# A minibinder against a DUF3562 domain-containing protein

A phenylalanine juts from a helix of the target, a DUF3562 domain-containing protein from Intrasporangiaceae, between a polar loop and a stretch of largely nonpolar surface. A 77-residue minibinder covers this site, mainly with its second and third helices. All structures here are predicted, and the binding outcomes are computed from their interfaces rather than measured.

Target sequence: MFTINVDHVVTNIAADLCVRYPQVACERIEAMVATARERMEATNTHPEFLAPLIEHAVRIELHDLAGAPVPPTSATC

Starting binder: SVISEAKIERIIELLREALAGFEDLVDSLRAPVTYALSRAKSPKEGREIILELWNTLRAFGYVKDEAKYEEIMKVLQ

Structure prediction before any mutation:
């Protein structure tokens, strides 16, 4: 019987995303993954869905964060 | 197994329609959904699996067509 180690899954997702989004601090990515895990576990008891759901949710946030321009407030300092 | 491959494929297509704009997520969900439904011991167990997945998808804001839930449940009668 296949058994899913949720802590291992979460760690691997965070590690992979840290590599793919080096512009975002790894500890921030780890927090985003942990938050997504908590949200998913509130409504789902089937761990086989964890990886795709968590990864997708965090990728959306990272894409929005990393790809979103910071609006300029001033060109001078 | 109890839920045929044809039914599982139909459910994947209904999910693709329900999650319009999140085709990448549906592609990632294919394997775990197929795995979970192929192991279901009854259509009722299949419906319970989908209910939990659907609630998680709704909580993350991915569900774009709520009517597809009823169609999926009909497949799992």

Mutations are always in the binder. Each variant is built on and compared with the reference, the best design up to that point.

## Helix 3 and its surroundings

I49T alters binder Ile49, which lies against target His46 and Phe49. In silico, the variant's affinity is on par with the reference, so Ile49 stays. Threonine reaches the same two rings, which suggests that a smaller branched side chain is enough here.

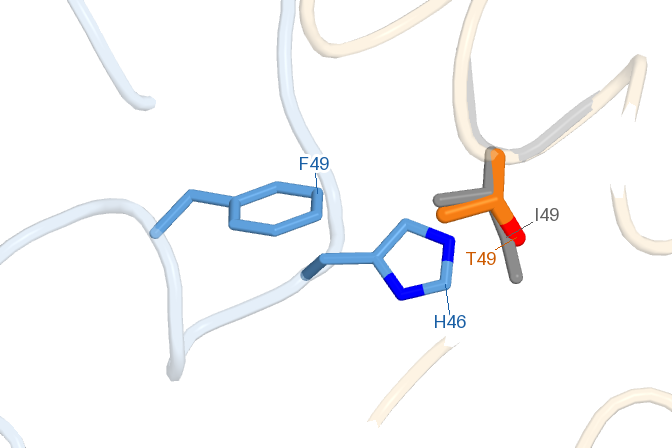
I49T beside target His46 and Phe49, with the old side chain gray, the new one orange and target residues blue. Each close-up shows one of several predicted models, with close polar atoms joined by dashes; the text counts only contacts that most of the models share.

L25R+E52P replaces binder Leu25, which touches target Pro52 and His56, and binder Glu52, which hydrogen-bonds to the target loop at Asn44, Thr45 and His46. Bearing these mutations, the binder is predicted to bind less strongly, and both are dropped. No reliable pose emerges. Proline may disrupt helix 3 and arginine may suit a nonpolar contact poorly, but their effects cannot be separated.

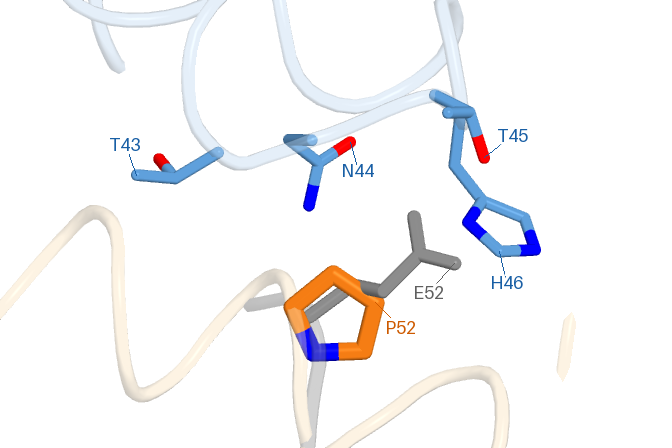
E52P laid onto the earlier design's pose, beside target Thr43, Asn44, Thr45 and His46.

A59I enlarges binder Ala59, which only grazes target Arg39. The prediction: no change in binding, so the reference stands. Isoleucine meets target Thr43, while binder Tyr62 loses touch with target Ile60, and the gain and loss may cancel.

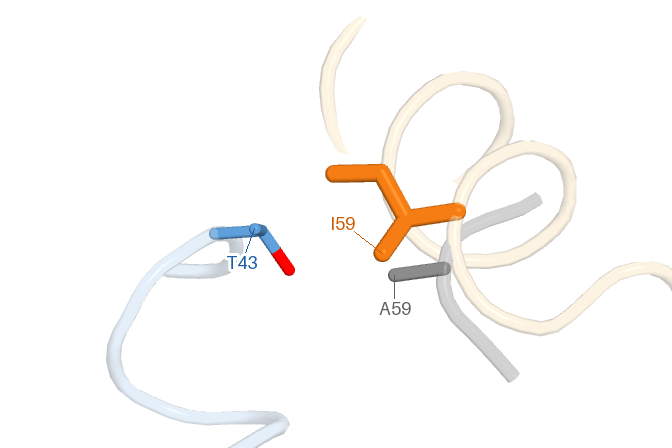
A59I beside target Thr43.

F60Y adds a hydroxyl to binder Phe60, which rests on target Arg39, Met40 and Ala57. With this mutation, affinity is expected to stay put, and the reference is unchanged. Tyrosine keeps those contacts and adds target Ala36, perhaps offset by the loss of binder Tyr62's hydrogen bond to the backbone of target Ala57.

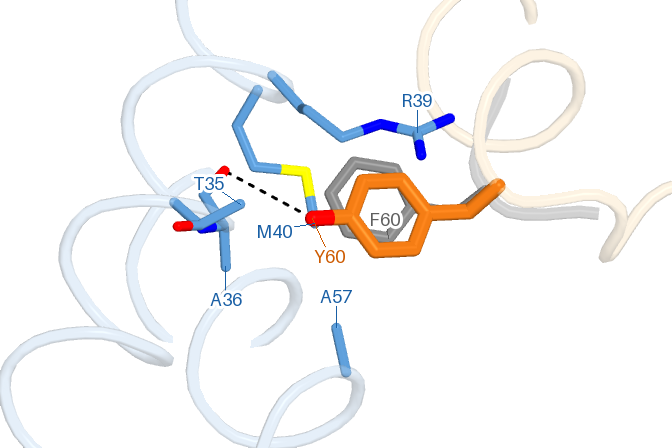
F60Y among target Ala36, Arg39, Met40 and Ala57.

The binder is changed by E52S+Y62F, affecting Glu52, bonded to the target's Asn44 to His46 loop, and Tyr62, which follows helix 3, touches target His56 and Ile60, and bonds to the backbone of target Ala57. What follows for predicted binding is enhancement, and this variant becomes the reference.

Binder Ser52 hydrogen-bonds to target Asn44 and Thr45 and to the backbone of Thr43 and Thr45. Binder Phe62 lies against target Ala57 and Ile60. Elsewhere, binder Ala36 and Thr56 pick up target Phe49 and Asn44, respectively. A short hydroxyl side chain may let helix 3 settle closer to the loop, though neither mutation can be credited alone.

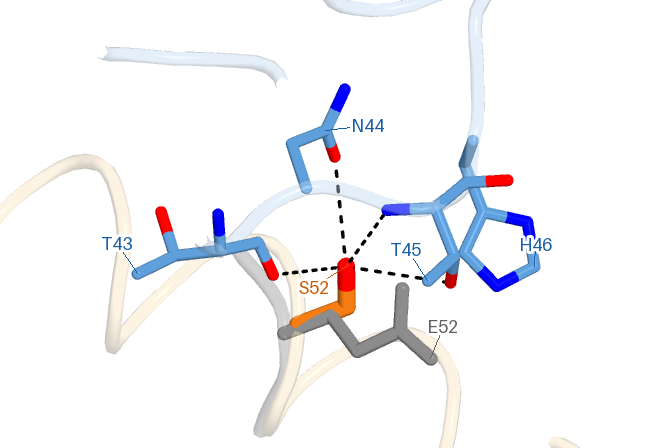
E52S beside target Thr43, Asn44, Thr45 and His46.

## Along the target helix from Phe49 to Ile60

F22H changes binder Phe22, a loop residue that in the current reference just brushes target Ile60. Relative to the reference, it makes the modelled interaction stronger and is carried forward. Histidine both leans on target His56 and hydrogen-bonds to it, so the likely benefit is a ring that also offers a polar partner.

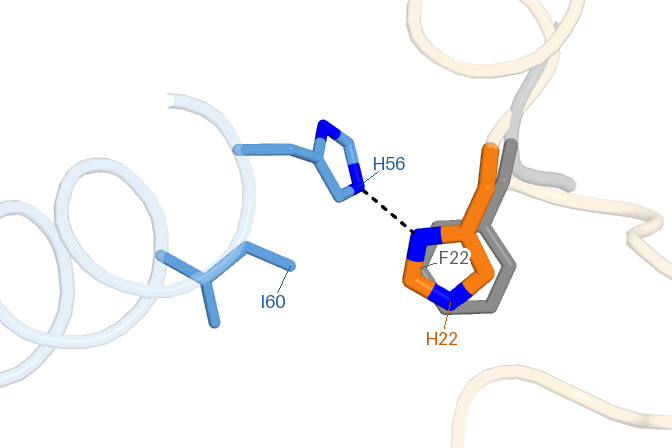
F22H beside target His56 and Ile60.

L53K puts a charge at binder Leu53, which sits on helix 3 against Phe49 and Leu53 of the target. In silico, affinity declines sharply, and the leucine stays. The variant cannot be placed on the target with confidence. Burying a charged amine among nonpolar side chains, with no compensating partner, is the probable cost.

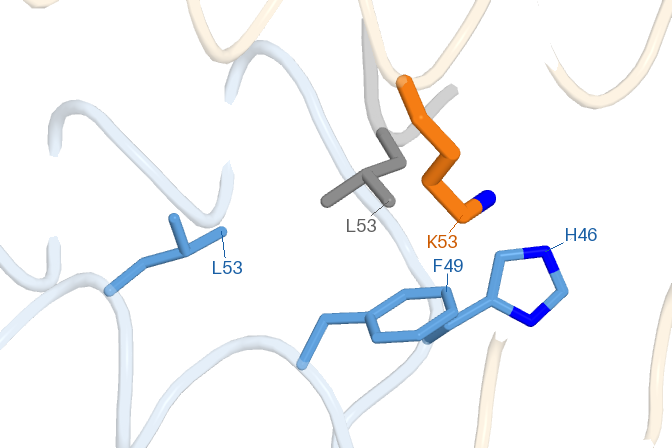
L53K near target His46, Phe49 and Leu53.

D24F replaces binder Asp24 on helix 2, the salt-bridge partner of target Arg59. With this substitution, the binder is predicted to hold the target less strongly, so Asp24 is retained. Phenylalanine only skims target Glu55, His56 and Arg59, apparently too little to repay the lost charge pair.

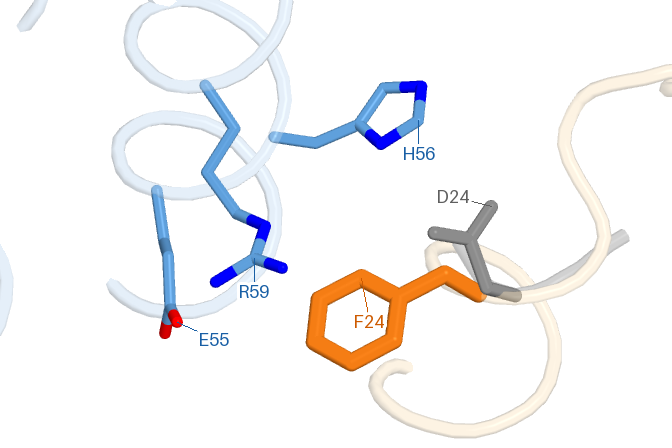
D24F near target Glu55, His56 and Arg59.

## Around target Met40 and Pro52

S28L+T56Y enlarges binder Ser28, in marginal contact with target Pro52, and binder Thr56, which fits against target Met40 and Asn44 and hydrogen-bonds to target Thr43 and the Asn44 backbone. The computed result: a far worse binder, which is set aside.

Binder Leu28 now rests on target Pro52, and binder Tyr56 spreads over target Met40, Asn44, Phe49 and Leu53, bonding to Asn44. However, binder Ser52 loses its bonds to target Asn44 and the Thr45 backbone, and the Leu53 residues of the two chains part. The large ring may wedge helix 3 out of position, although this pair does not isolate it.

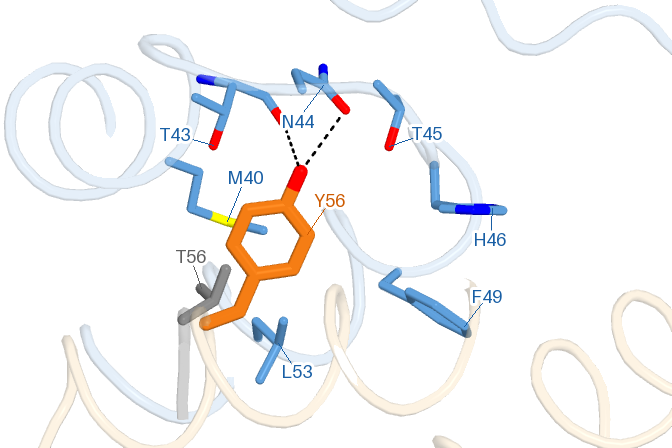
T56Y among target Met40, Thr43, Asn44, Phe49 and Leu53.

T56H changes only binder Thr56, with its contacts to target Met40, Thr43 and Asn44. In this event, affinity is expected to decrease greatly, and threonine is kept. Histidine still bonds to target Thr43 and touches Met40, Asn44 and Leu53, but the bond to the Asn44 backbone goes. Binder Ser52 and Leu53 suffer the same losses as with tyrosine, supporting the idea that a ring is too bulky here.

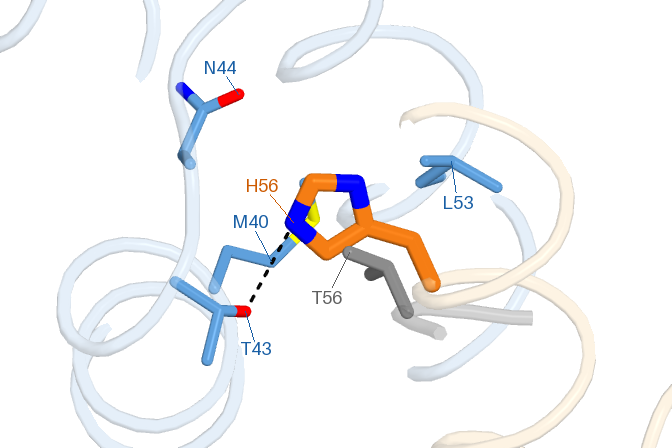
T56H among target Met40, Thr43, Asn44 and Leu53.

Helix 2 is changed by L25Q, at a leucine that now spans target Pro52, Leu53 and His56. What follows in the prediction is severe impairment, so the reference stands. Glutamine keeps only target His56. Binder Leu29 gains target Leu53, and the hydrogen bonds from binder Ser52 and Thr56 to the target loop rearrange. A polar amide is probably poor cover for this nonpolar patch.

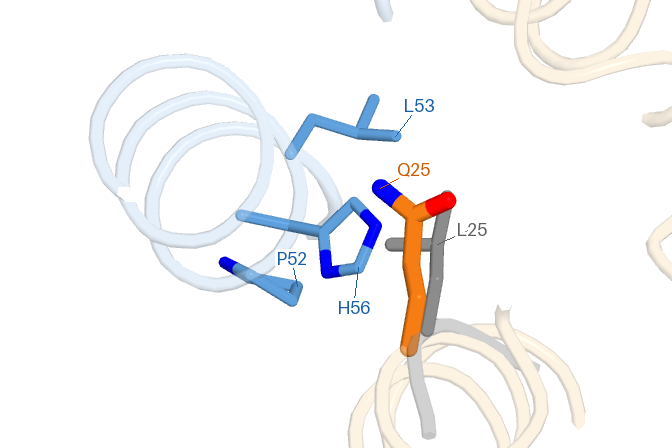
L25Q beside target Pro52, Leu53 and His56.

F60E swaps an acid for binder Phe60, whose ring contacts target Arg39, Met40 and Ala57. Compared with the reference, the predicted interaction is stronger, and the mutation is adopted. Glutamate gives up target Ala57 but still lies along Arg39 and Met40, and forms a salt bridge with Arg39. Binder Thr56 also gains target Leu53. Pairing with the arginine's charge seems to be worth more than covering it with a ring.

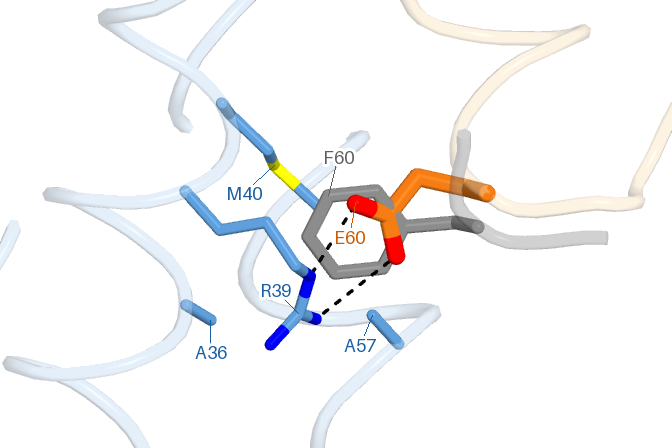
F60E among target Ala36, Arg39, Met40 and Ala57.

## Target Phe49 and the edges of the site

H22T+L53V shortens binder His22, hydrogen-bonded to target His56, and binder Leu53, seated on target Phe49 and Leu53. In silico, affinity falls far below that of the reference, and neither mutation is kept. Threonine touches target His56 without the bond, and valine reaches only target Phe49. Despite new contacts from binder Ser28 and Phe62, binder Ala36, Ile49 and Ser52 lose interactions with target Phe49, His46 and Thr45, respectively. Either shortened side chain, or both, could be responsible.

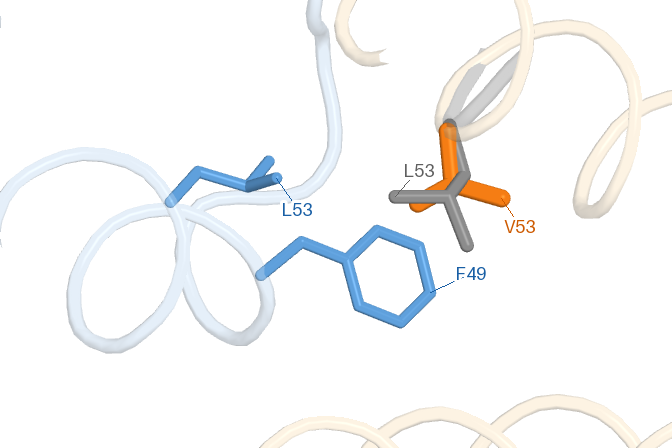
L53V beside target Phe49 and Leu53.

A36L extends binder Ala36, a helix 2 residue that touches only target Phe49. Bearing this mutation, the binder is predicted to bind more strongly and becomes the reference. Leucine spans target His46, Glu48 and Phe49. Binder Tyr35 also gains contact with target Glu48, and binder Ser52 bonds to the backbone of target Thr43. The larger side chain likely fills space that alanine leaves open.

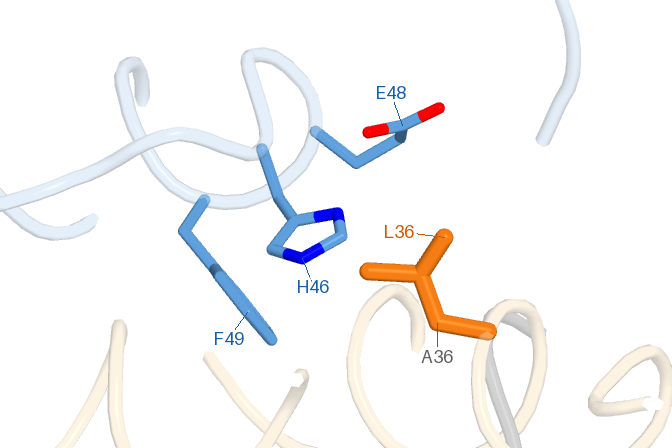
A36L beside target His46, Glu48 and Phe49.

E60N removes the charge from binder Glu60, which pairs with target Arg39 and touches Met40. The modelled outcome: no change in binding, and Glu60 remains. Asparagine hydrogen-bonds to target Arg39 and keeps Met40, while binder Ser28 meets target Pro52. A neutral polar partner for the arginine appears to serve about as well as an acid.

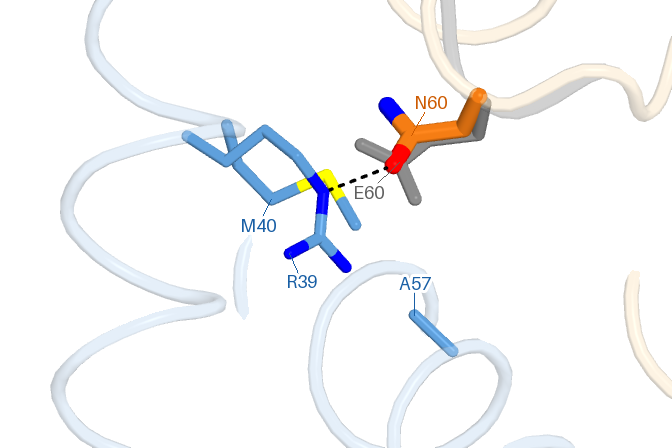
E60N near target Arg39, Met40 and Ala57.

Y35F takes the hydroxyl off binder Tyr35, which lies on helix 2 against target Phe2 and Glu48. Affinity is expected to hold steady, and the reference keeps its tyrosine. Phenylalanine makes the same contacts, implying that the hydroxyl adds little.

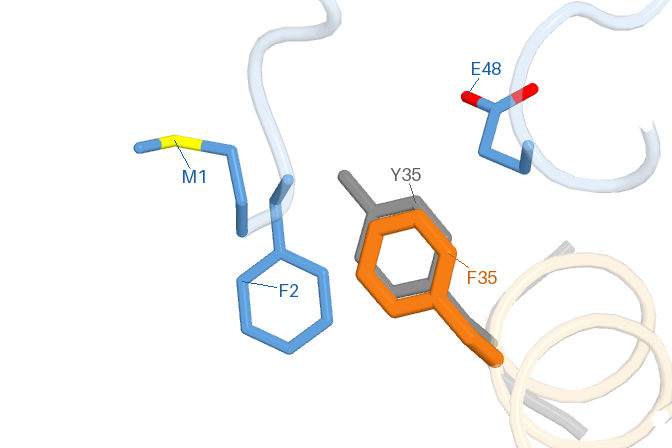
Y35F beside target Met1, Phe2 and Glu48.

The binder is changed by Y35H+L57M, at the same Tyr35 beside target Phe2 and Glu48 and at Leu57 on helix 3, which scarcely reaches target Leu53. No net effect on binding is predicted, and the pair is not carried forward. Histidine keeps target Phe2 but loses Glu48, and methionine is as peripheral as the leucine was. Both positions look tolerant, unless opposing effects cancel.

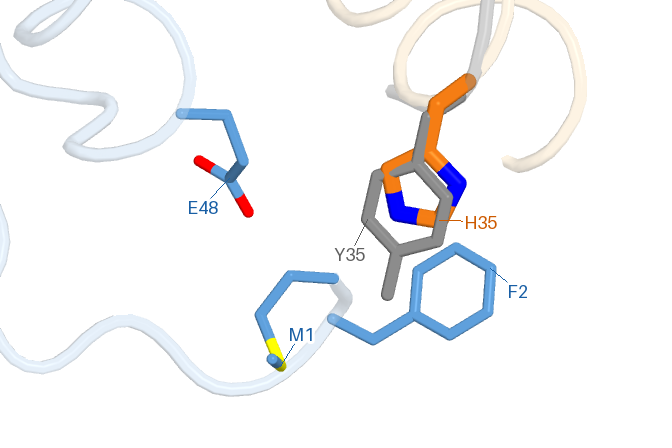
Y35H beside target Met1, Phe2 and Glu48.

## The whole interface

The best design of the series carries F22H+A36L+E52S+F60E+Y62F. Its predicted binding is far better than that of the starting binder, and its interface is modelled with confidence.

Final binder: SVISEAKIERIIELLREALAGHEDLVDSLRAPVTYLLSRAKSPKEGREIILSLWNTLRAEGFVKDEAKYEEIMKVLQ

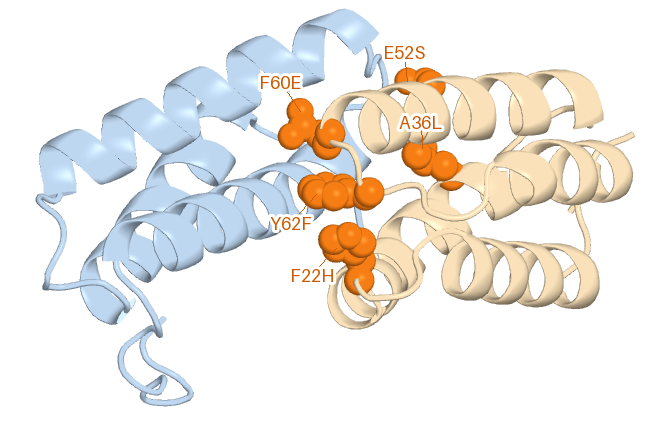
The final complex, with the target pale blue, the binder pale orange and side chains that differ from the start as orange spheres.

The predictions favor a nonpolar center over target Phe49, Pro52 and Leu53, supplied by leucines at binder positions 25, 36 and 53. Binder Leu29, Pro32 and Val33 also line this surface but are untested. Against target Thr43 to Thr45, the favored designs have small hydroxyl side chains, binder Ser52 and Thr56. The evidence for Ser52 is shared with binder Phe62, which covers target His56, Ala57 and Ile60.

At the edges, the predictions favor matched polar partners: histidine at binder position 22 for target His56, aspartate at 24 for target Arg59, and glutamate or asparagine at 60 for target Arg39. Binder positions 35, 49, 57 and 59 accept the mutations tried with little predicted effect.

The changes to avoid are charged or polar side chains at binder positions 25 and 53, rings at 56, loss of the salt bridge at 24, and shortening 22 and 53 together. Proline at 52 is also suspect, though it is seen only alongside another mutation. Added bulk appears to pay where it fills open space beside target Phe49 and leaves the hydrogen bonds to the target loop intact.